Q: The target is a beta/gamma crystallin from Rhodobacterales, possibly a single domain of it, and the binder is a nanobody.

Target: MKLNVKTLALVALATCAAVPASANTFLGARMAADTSDVDIISVPGPALVREVRFCVVNCAVHFGDVDVRFAIGTSQDLPVRRIVRPGNCTNWLDLRGPVRNIDEIRFRYQTIVNAGPQAIVTAHGR

Starting design: QVQLQESGGGLVQAGGSLRLSCAASGSISSNYMAGWYRQAPGKQREFVAISFGGYTIYAGSVKGRFTISRDNAKNTVYLQMNSLEPEDTAVYYCNVHDRKTEYWGQGTQVTVSA

The predicted pose of the binder on its target:
């Protein structure tokens, strides 16, 4: 017998279990190009995560609430409601349930639009 | 109005290399974000790489093998793909964000044979 079903199944399970702990998942990025707006990050798939955070580049962003929409059609409102300065991120924010597949992130914000580079919001999951 | 044109796709043996190009025509700011995404038949479009504000981010499956770069004088974004595997077979799409507007190319096929 050249193939051992129990051995193959055990190796496959061990391989799958070893992967998830170390990776932060990039969920997308969006320019916050207006003084006050709602912008959408369409999250490429699959985006299986338990927590999210948002980082800011170039200019500070005053976040309102952030709506995270899941692939199953439900959503969760995250009360970010703080200013994030460039080079900084929010705390990791918990999603309801164990692991969630994210479809979209809609964020309300205010920022200063000037002649320099526009603010960029990046979204990350783990 | 910006149009994106990908090129450089094709058929390559496993272990080989390809360089994809994405030329942007029209008026685009110097602050644009640019990225590469891919979609294999029957699968969701997935993230490959993105470049913005002096930063680069790669999908874990391609990190160390693929390099995104750009030539702002030519408004062109590149994806150097090394050590290609059959699992990299997909249509590769260029994506550009300039201010509020998102642009997508039509895609270029990459096929990696065993």

How does the starting design sit?

A: All structures and outcomes here come from a predictive model, so real binding may differ. Numbering is sequential along each chain, with no antibody scheme.

The binder's CDR2 covers a hydrophobic patch: Ile50 and Ile57 lie on target Phe26, Phe52 on target Ile120 and Thr122, and Tyr55 on target Val57. Its framework holds the loop at target Pro44 and Gly45. In CDR1, Met33 rests on the target's strands, and in CDR3, Lys100 forms salt bridges with target Asp34, Asp37 and Asp39.

Q: Binder Asp98 and Arg99 graze target Met31, and Arg99 also brushes target Ala33 and Gln118. After p.Asp98Gly/p.Arg99Ala, does the nanobody bind more or less avidly?

A: Far less avidly, the prediction suggests. Ala99 settles against target Met31, but Lys100 loses its backbone hydrogen bond to target Arg30 and its packing with target Ala33 and Asp34. Glycine may make the loop too flexible.

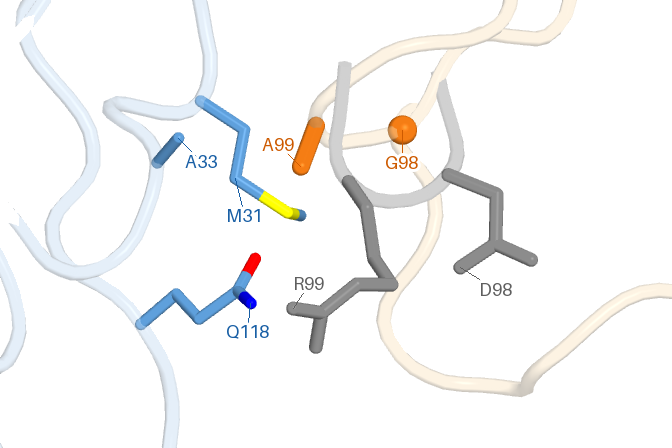
The p.Asp98Gly/p.Arg99Ala sites, with old side chains in gray, new ones in orange, and target Met31, Ala33 and Gln118 in blue. Here and below, any dashes link polar atoms that lie close in one sampled model; the discussion ignores those that don't recur across predictions.

Q: Binder Ile50 meets target Phe26, Tyr55 meets target Val57, and Lys100 reaches the target's aspartates. Which way does affinity move with p.Ile50Ser/p.Tyr55Asp/p.Lys100Leu?

A: Steeply downward, as predicted, and the mutant cannot be placed reliably. Making two hydrophobic contacts polar while removing the lysine's charge plausibly costs too much.

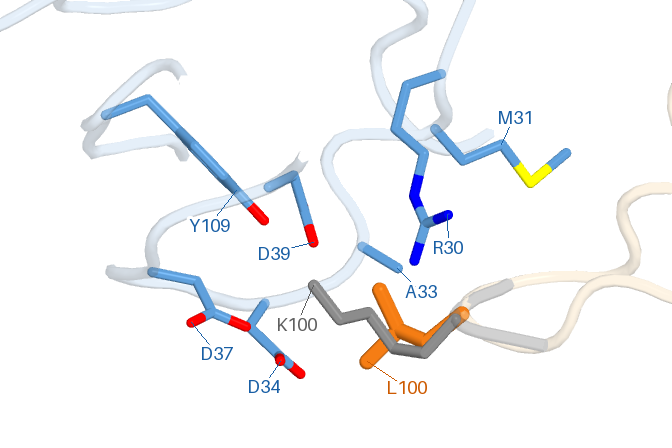
The p.Lys100Leu site, overlaid on the earlier pose, near target Arg30, Asp34, Asp37 and Asp39.

Q: Binder Ile50 leans on target Phe26, while Arg99 hardly engages. Does p.Ile50Met/p.Arg99Met impair binding?

A: Yes, predicted binding is impaired. Met50 still meets target Phe26, and Met99 rests on target Ala33 and Gln118, so the contacts don't explain the loss.

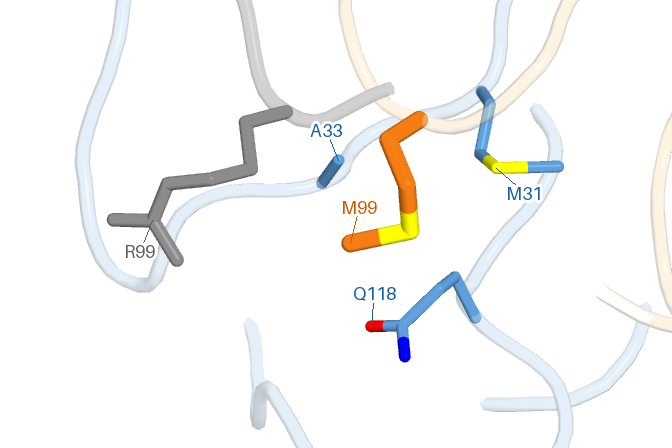
The p.Arg99Met site beside target Met31, Ala33 and Gln118.

Q: Binder His97 only skims target Ala29, Arg30 and Met31, and Arg99 is similarly loose. Does p.His97Gln/p.Arg99Val improve complementarity?

A: Yes, modelled binding improves, making this the best design so far, and both substitutions carry forward. Gln97 hydrogen-bonds to the backbone of target Ala29 and Met31, and both bonds to and lies against target Arg30. Val99 fits against target Met31 and Gln118, while Lys100 lets go of target Ala33 and Asp34. Glutamine's amide can donate and accept hydrogen bonds, which probably suits exposed strand backbone, though either substitution could supply the gain.

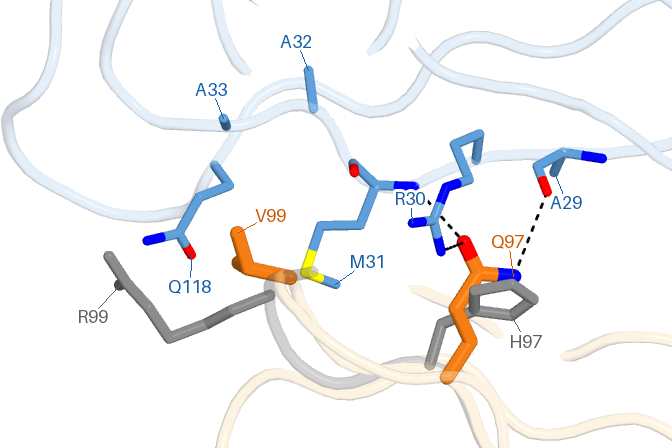
The p.His97Gln/p.Arg99Val sites with target Ala29, Arg30, Met31 and Gln118.

Q: Binder Met33 contacts target Ala29, Arg30, Met31 and Ile120, Val99 has its new packing, and Glu102 has no steady partner. Is binding more or less avid after p.Met33Leu/p.Val99Lys/p.Glu102Asn?

A: Less avid, by prediction. Leu33 keeps only target Ala29, Lys99 and Asn102 make glancing contact, and Phe47 leaves target Pro44. Lys100 gains a salt bridge with target Asp39 but nears the like charge of target Arg30. Thinner packing around target Met31 may contribute.

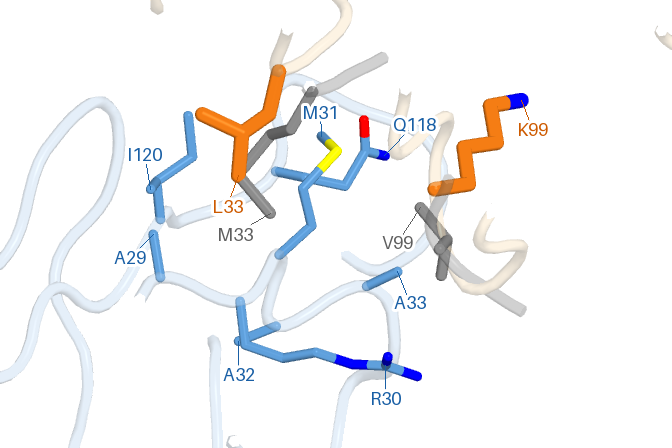
The p.Met33Leu/p.Val99Lys sites with target Ala29, Met31, Gln118 and Ile120.

Q: Binder Tyr32 grazes target Met31, while Ile50 and Tyr55 cover target Phe26 and Val57. Where does affinity go with p.Tyr32Arg/p.Ile50Leu/p.Tyr55Ser?

A: Downward, in the model. Arg32 and Leu50 keep the old contacts, but Ser55 has no steady partner, and Gln97 stops lying against target Arg30. Serine is probably too small and polar to cover target Val57.

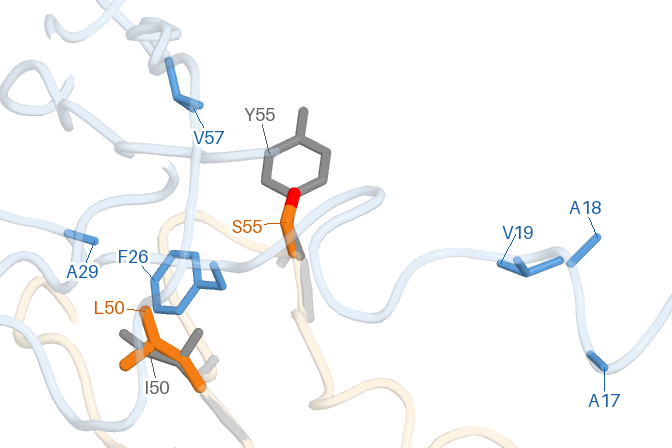
The p.Ile50Leu/p.Tyr55Ser sites with target Phe26, Ala29 and Val57.

Q: Binder Tyr55 rests on target Val57, and Gln97 bonds to the target's strand. Does p.Tyr55Gly/p.Gln97Leu impair binding?

A: Yes, binding is expected to weaken. Gly55 loses contact, Leu97 merely skims target Ala29 and Arg30, and the binder shifts. Phe47 leaves target Pro44, though Gln44 gains target Pro46 and Lys100 pairs with target Asp34 and Asp39. Those gains apparently cannot replace the lost packing and hydrogen bonds.

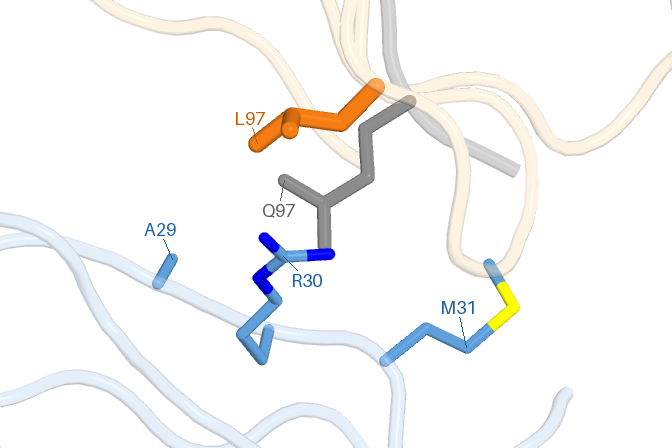
The p.Gln97Leu site beside target Ala29, Arg30 and Met31.

Q: In the best design so far, Phe52 touches target Val57, Ile120 and Thr122, Tyr55 shares target Val57, and Asp98 grazes target Met31. Does p.Phe52Tyr/p.Tyr55Glu/p.Asp98Asn improve the fit?

A: No, predicted binding is much worse, and no trustworthy pose emerges. Glutamate's charge beside a hydrophobic patch is one possible cause.

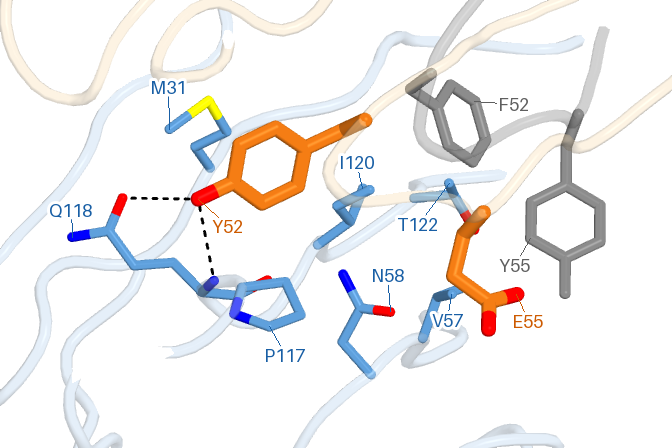
The p.Phe52Tyr/p.Tyr55Glu sites with target Val57, Ile120 and Thr122.

Q: Binder Phe52 and Tyr55 cover that patch, with Ile57 on target Phe26. After p.Phe52Leu/p.Tyr55Ala/p.Ile57Met, is binding more or less avid?

A: Far less avid, as modelled. The binder moves: Leu52 meets target Met31, Gln118 and Ile120 and makes a backbone hydrogen bond to target Asn58, Met57 lands on target Thr122, and Ala55 hardly engages. Framework Tyr37 and Phe47 lose target Pro44, and Arg45 loses its backbone bond to target Gly45. Releasing that loop likely outweighs the new contacts.

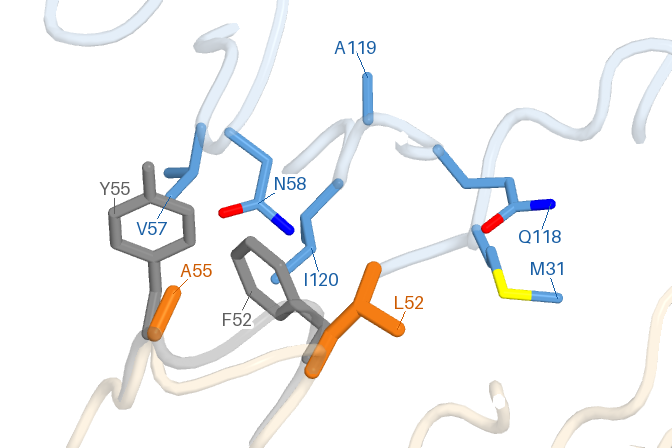
The p.Phe52Leu/p.Tyr55Ala sites, with the old binder overlaid on the new pose, near target Met31, Val57, Asn58 and Ile120.

Q: Binder Tyr55 sits on target Val57, and Val99 on target Met31 and Gln118. Which direction does affinity take with p.Tyr55Ile/p.Val99Ile?

A: Computed affinity falls. Both isoleucines keep the same partners, so the contacts offer no clear reason.

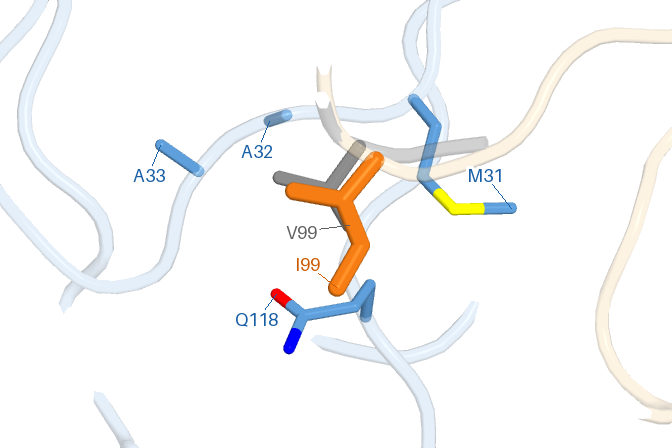
The p.Val99Ile site with target Met31, Ala33 and Gln118.

Q: Binder Tyr55 and Ile57 meet target Val57 and Phe26, respectively. Does p.Tyr55Phe/p.Ile57Val impair binding?

A: Yes, severely, according to the prediction. Both positions keep their partners, and Phe55 gains target Thr122 as Phe52 loses it. The two rings may compete for space, though that hardly explains so large a drop.

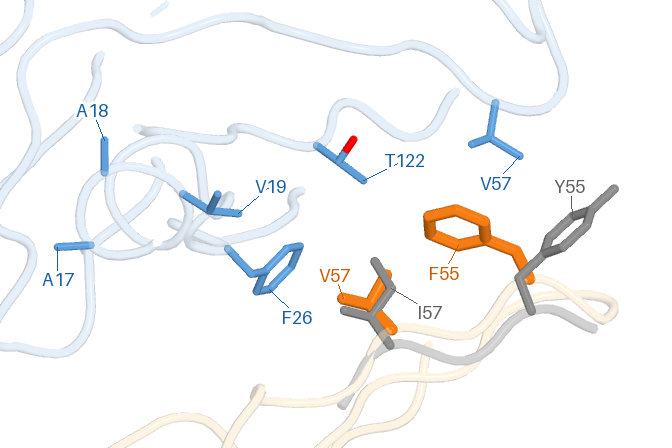
The p.Tyr55Phe/p.Ile57Val sites with target Phe26, Val57 and Thr122.

Q: Binder Ile50, Phe52 and Tyr55 span the patch from target Phe26 to target Val57 and Ile120. Does p.Ile50Phe/p.Phe52Ala/p.Tyr55His improve complementarity?

A: No, modelled binding worsens. Phe50 reaches target Phe26 and Ala29, and His55 keeps target Val57, but Ala52 scarcely reaches target Ile120. Gln44 trades target Gly45 for Pro46, while Phe47 and Gln97 lose packing with target Pro44 and Arg30, respectively. The redistributed bulk may unsettle neighbouring contacts.

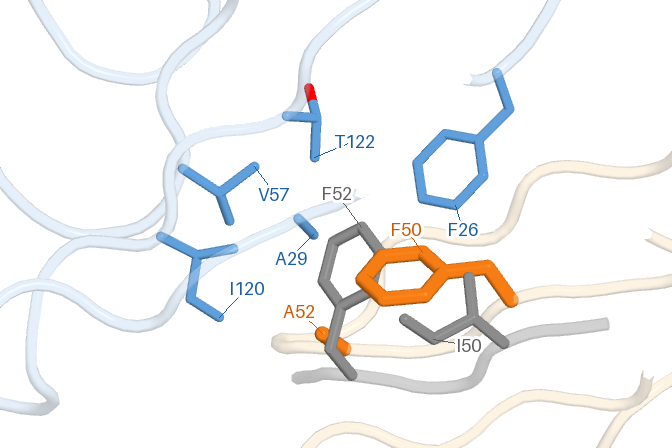
The p.Ile50Phe/p.Phe52Ala sites with target Phe26, Ala29 and Ile120.

Q: Binder Asn31 rests on target Pro117, while Met33 and Phe52 lie on the strands around target Ile120. After p.Asn31Ser/p.Met33Val/p.Phe52Leu, does the nanobody bind more or less avidly?

A: Apparently neither; predicted binding is about the same, and the mutant is not kept. Ser31 makes only light contact, Val33 retains target Met31 and Ile120, and Leu52 retains target Thr122. Smaller hydrophobic residues seem adequate in this combination.

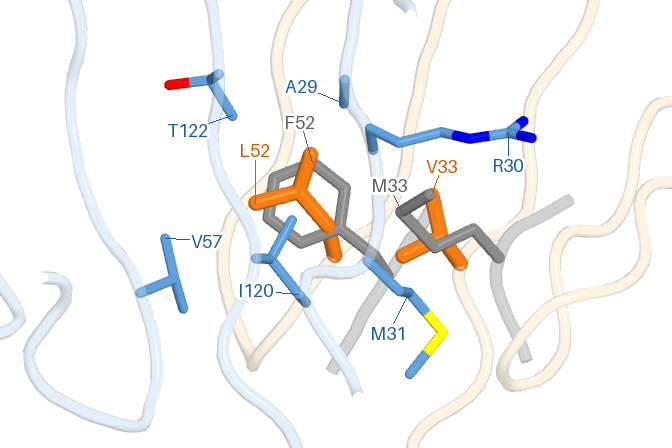
The p.Met33Val/p.Phe52Leu sites with target Met31, Ile120 and Thr122.

Q: Binder Tyr32 grazes target Met31, Tyr55 covers target Val57, and Lys100 now only brushes target Arg30. Which way does affinity move with p.Tyr32Leu/p.Tyr55Phe/p.Lys100Asn?

A: Sharply downward in the prediction, with no dependable pose to explain why. Both mutants containing Phe55 fare very poorly, but neither isolates it.

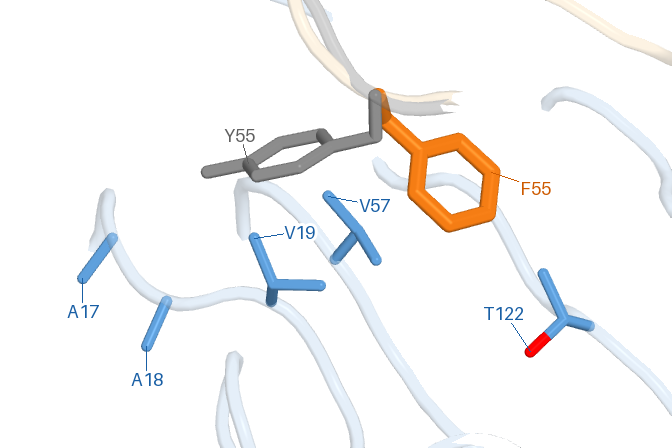
The p.Tyr55Phe site, overlaid on the earlier pose, near target Val57 and Thr122.

Q: Binder Met33 lies against target Ala29, Arg30, Met31 and Ile120, and Tyr55 against target Val57. Does p.Met33Gln/p.Tyr55Val impair binding?

A: Yes, expected binding is greatly impaired, and the binder's placement is uncertain. A polar amide may suit the largely hydrophobic surroundings of position 33 poorly, although the two effects cannot be separated.

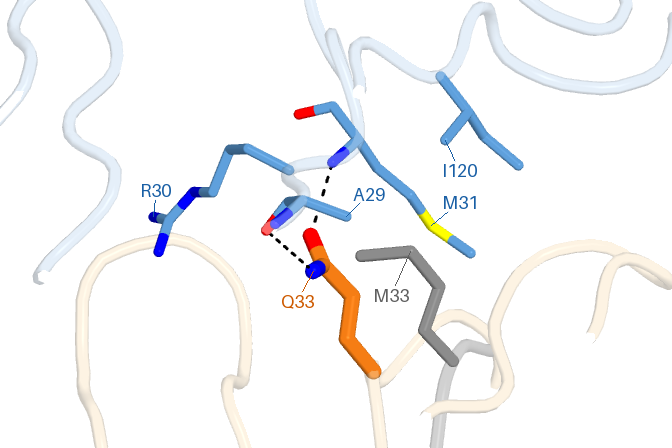
The p.Met33Gln site with target Ala29, Arg30, Met31 and Ile120.

Q: Binder Asn31 touches target Pro117, and Met33 and Tyr55 have those same partners. Does p.Asn31Ala/p.Met33Val/p.Tyr55Ile improve the fit?

A: No, computed binding is far worse. Ala31 only skims target Met31, Val33 holds just target Ile120, and Ile55 stays on target Val57. Reduced CDR1 packing may contribute, but Val33 is tolerated in another mutant, so it is unlikely to be the whole cause.

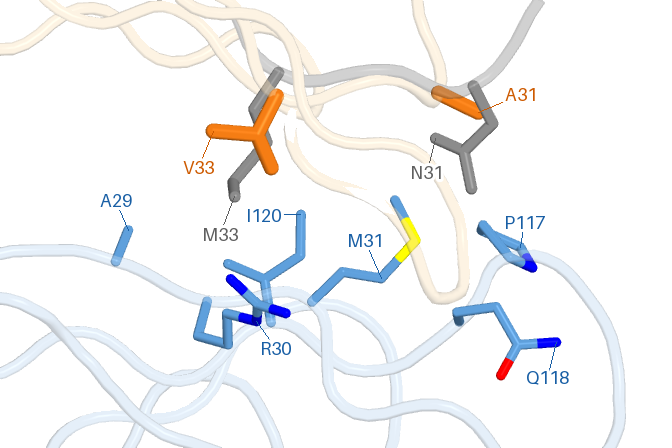
The p.Asn31Ala/p.Met33Val sites with target Met31, Pro117 and Ile120.

Q: Binder Asn31 meets target Pro117, Phe52 covers target Val57, Ile120 and Thr122, and Tyr55 shares target Val57. After p.Asn31Ser/p.Phe52Gly/p.Tyr55Val, is binding more or less avid?

A: More avid, the model suggests, and this becomes the best design so far. Ser31 and Gly52 hardly touch the target, but Val55 now covers target Val57, Ile120 and Thr122, and Gly53 gains a backbone hydrogen bond to target Asn58. Removing the ring at 52 may let valine take over its patch and draw the loop closer. Val55 fares badly alongside Gln33 and Phe52, so the benefit probably depends on the combination.

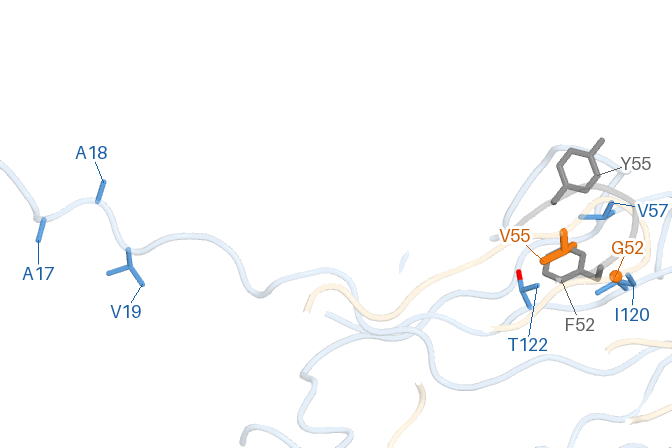
The p.Phe52Gly/p.Tyr55Val sites with target Val57, Ile120 and Thr122.

Q: Which design is best overall?

A: The one carrying p.Asn31Ser/p.Phe52Gly/p.Tyr55Val/p.His97Gln/p.Arg99Val. It is predicted to bind better than the starting design, and its interface is modelled with confidence.

Final design: QVQLQESGGGLVQAGGSLRLSCAASGSISSSYMAGWYRQAPGKQREFVAISGGGVTIYAGSVKGRFTISRDNAKNTVYLQMNSLEPEDTAVYYCNVQDVKTEYWGQGTQVTVSA

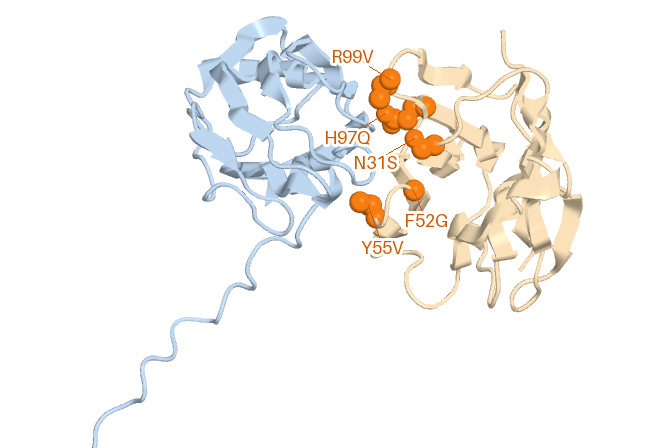
The whole final complex, with the target in pale blue, the binder in pale orange, and side chains that differ from the start as orange spheres.

Q: What does this target want from a binder?

A: The predictions favor compact hydrophobic packing supported by hydrogen bonds involving backbone. In CDR3, that means Gln97 bonding along target Ala29 to Met31, paired with Val99 against target Met31, Ala33 and Gln118. In CDR2, it means Val55 together with Gly52, covering target Val57, Ile120 and Thr122 while Gly53 bonds to target Asn58. They also favor keeping Ile50 and Ile57 on target Phe26, a hydrophobic residue such as methionine at 33, and framework Tyr37, Gln44, Arg45 and Phe47 on the loop at target Pro44 and Gly45. The starting salt bridges from Lys100 appear dispensable.

They disfavor charged or small polar residues at binder position 55, glutamine at 33, loss of the amide at 97, and changes that pull the framework off the target's loop. Hydrophobicity alone is not enough at 55, since every replacement there loses ground when Phe52 remains. Because each mutant combines substitutions, these preferences are best read as applying to combinations of residues.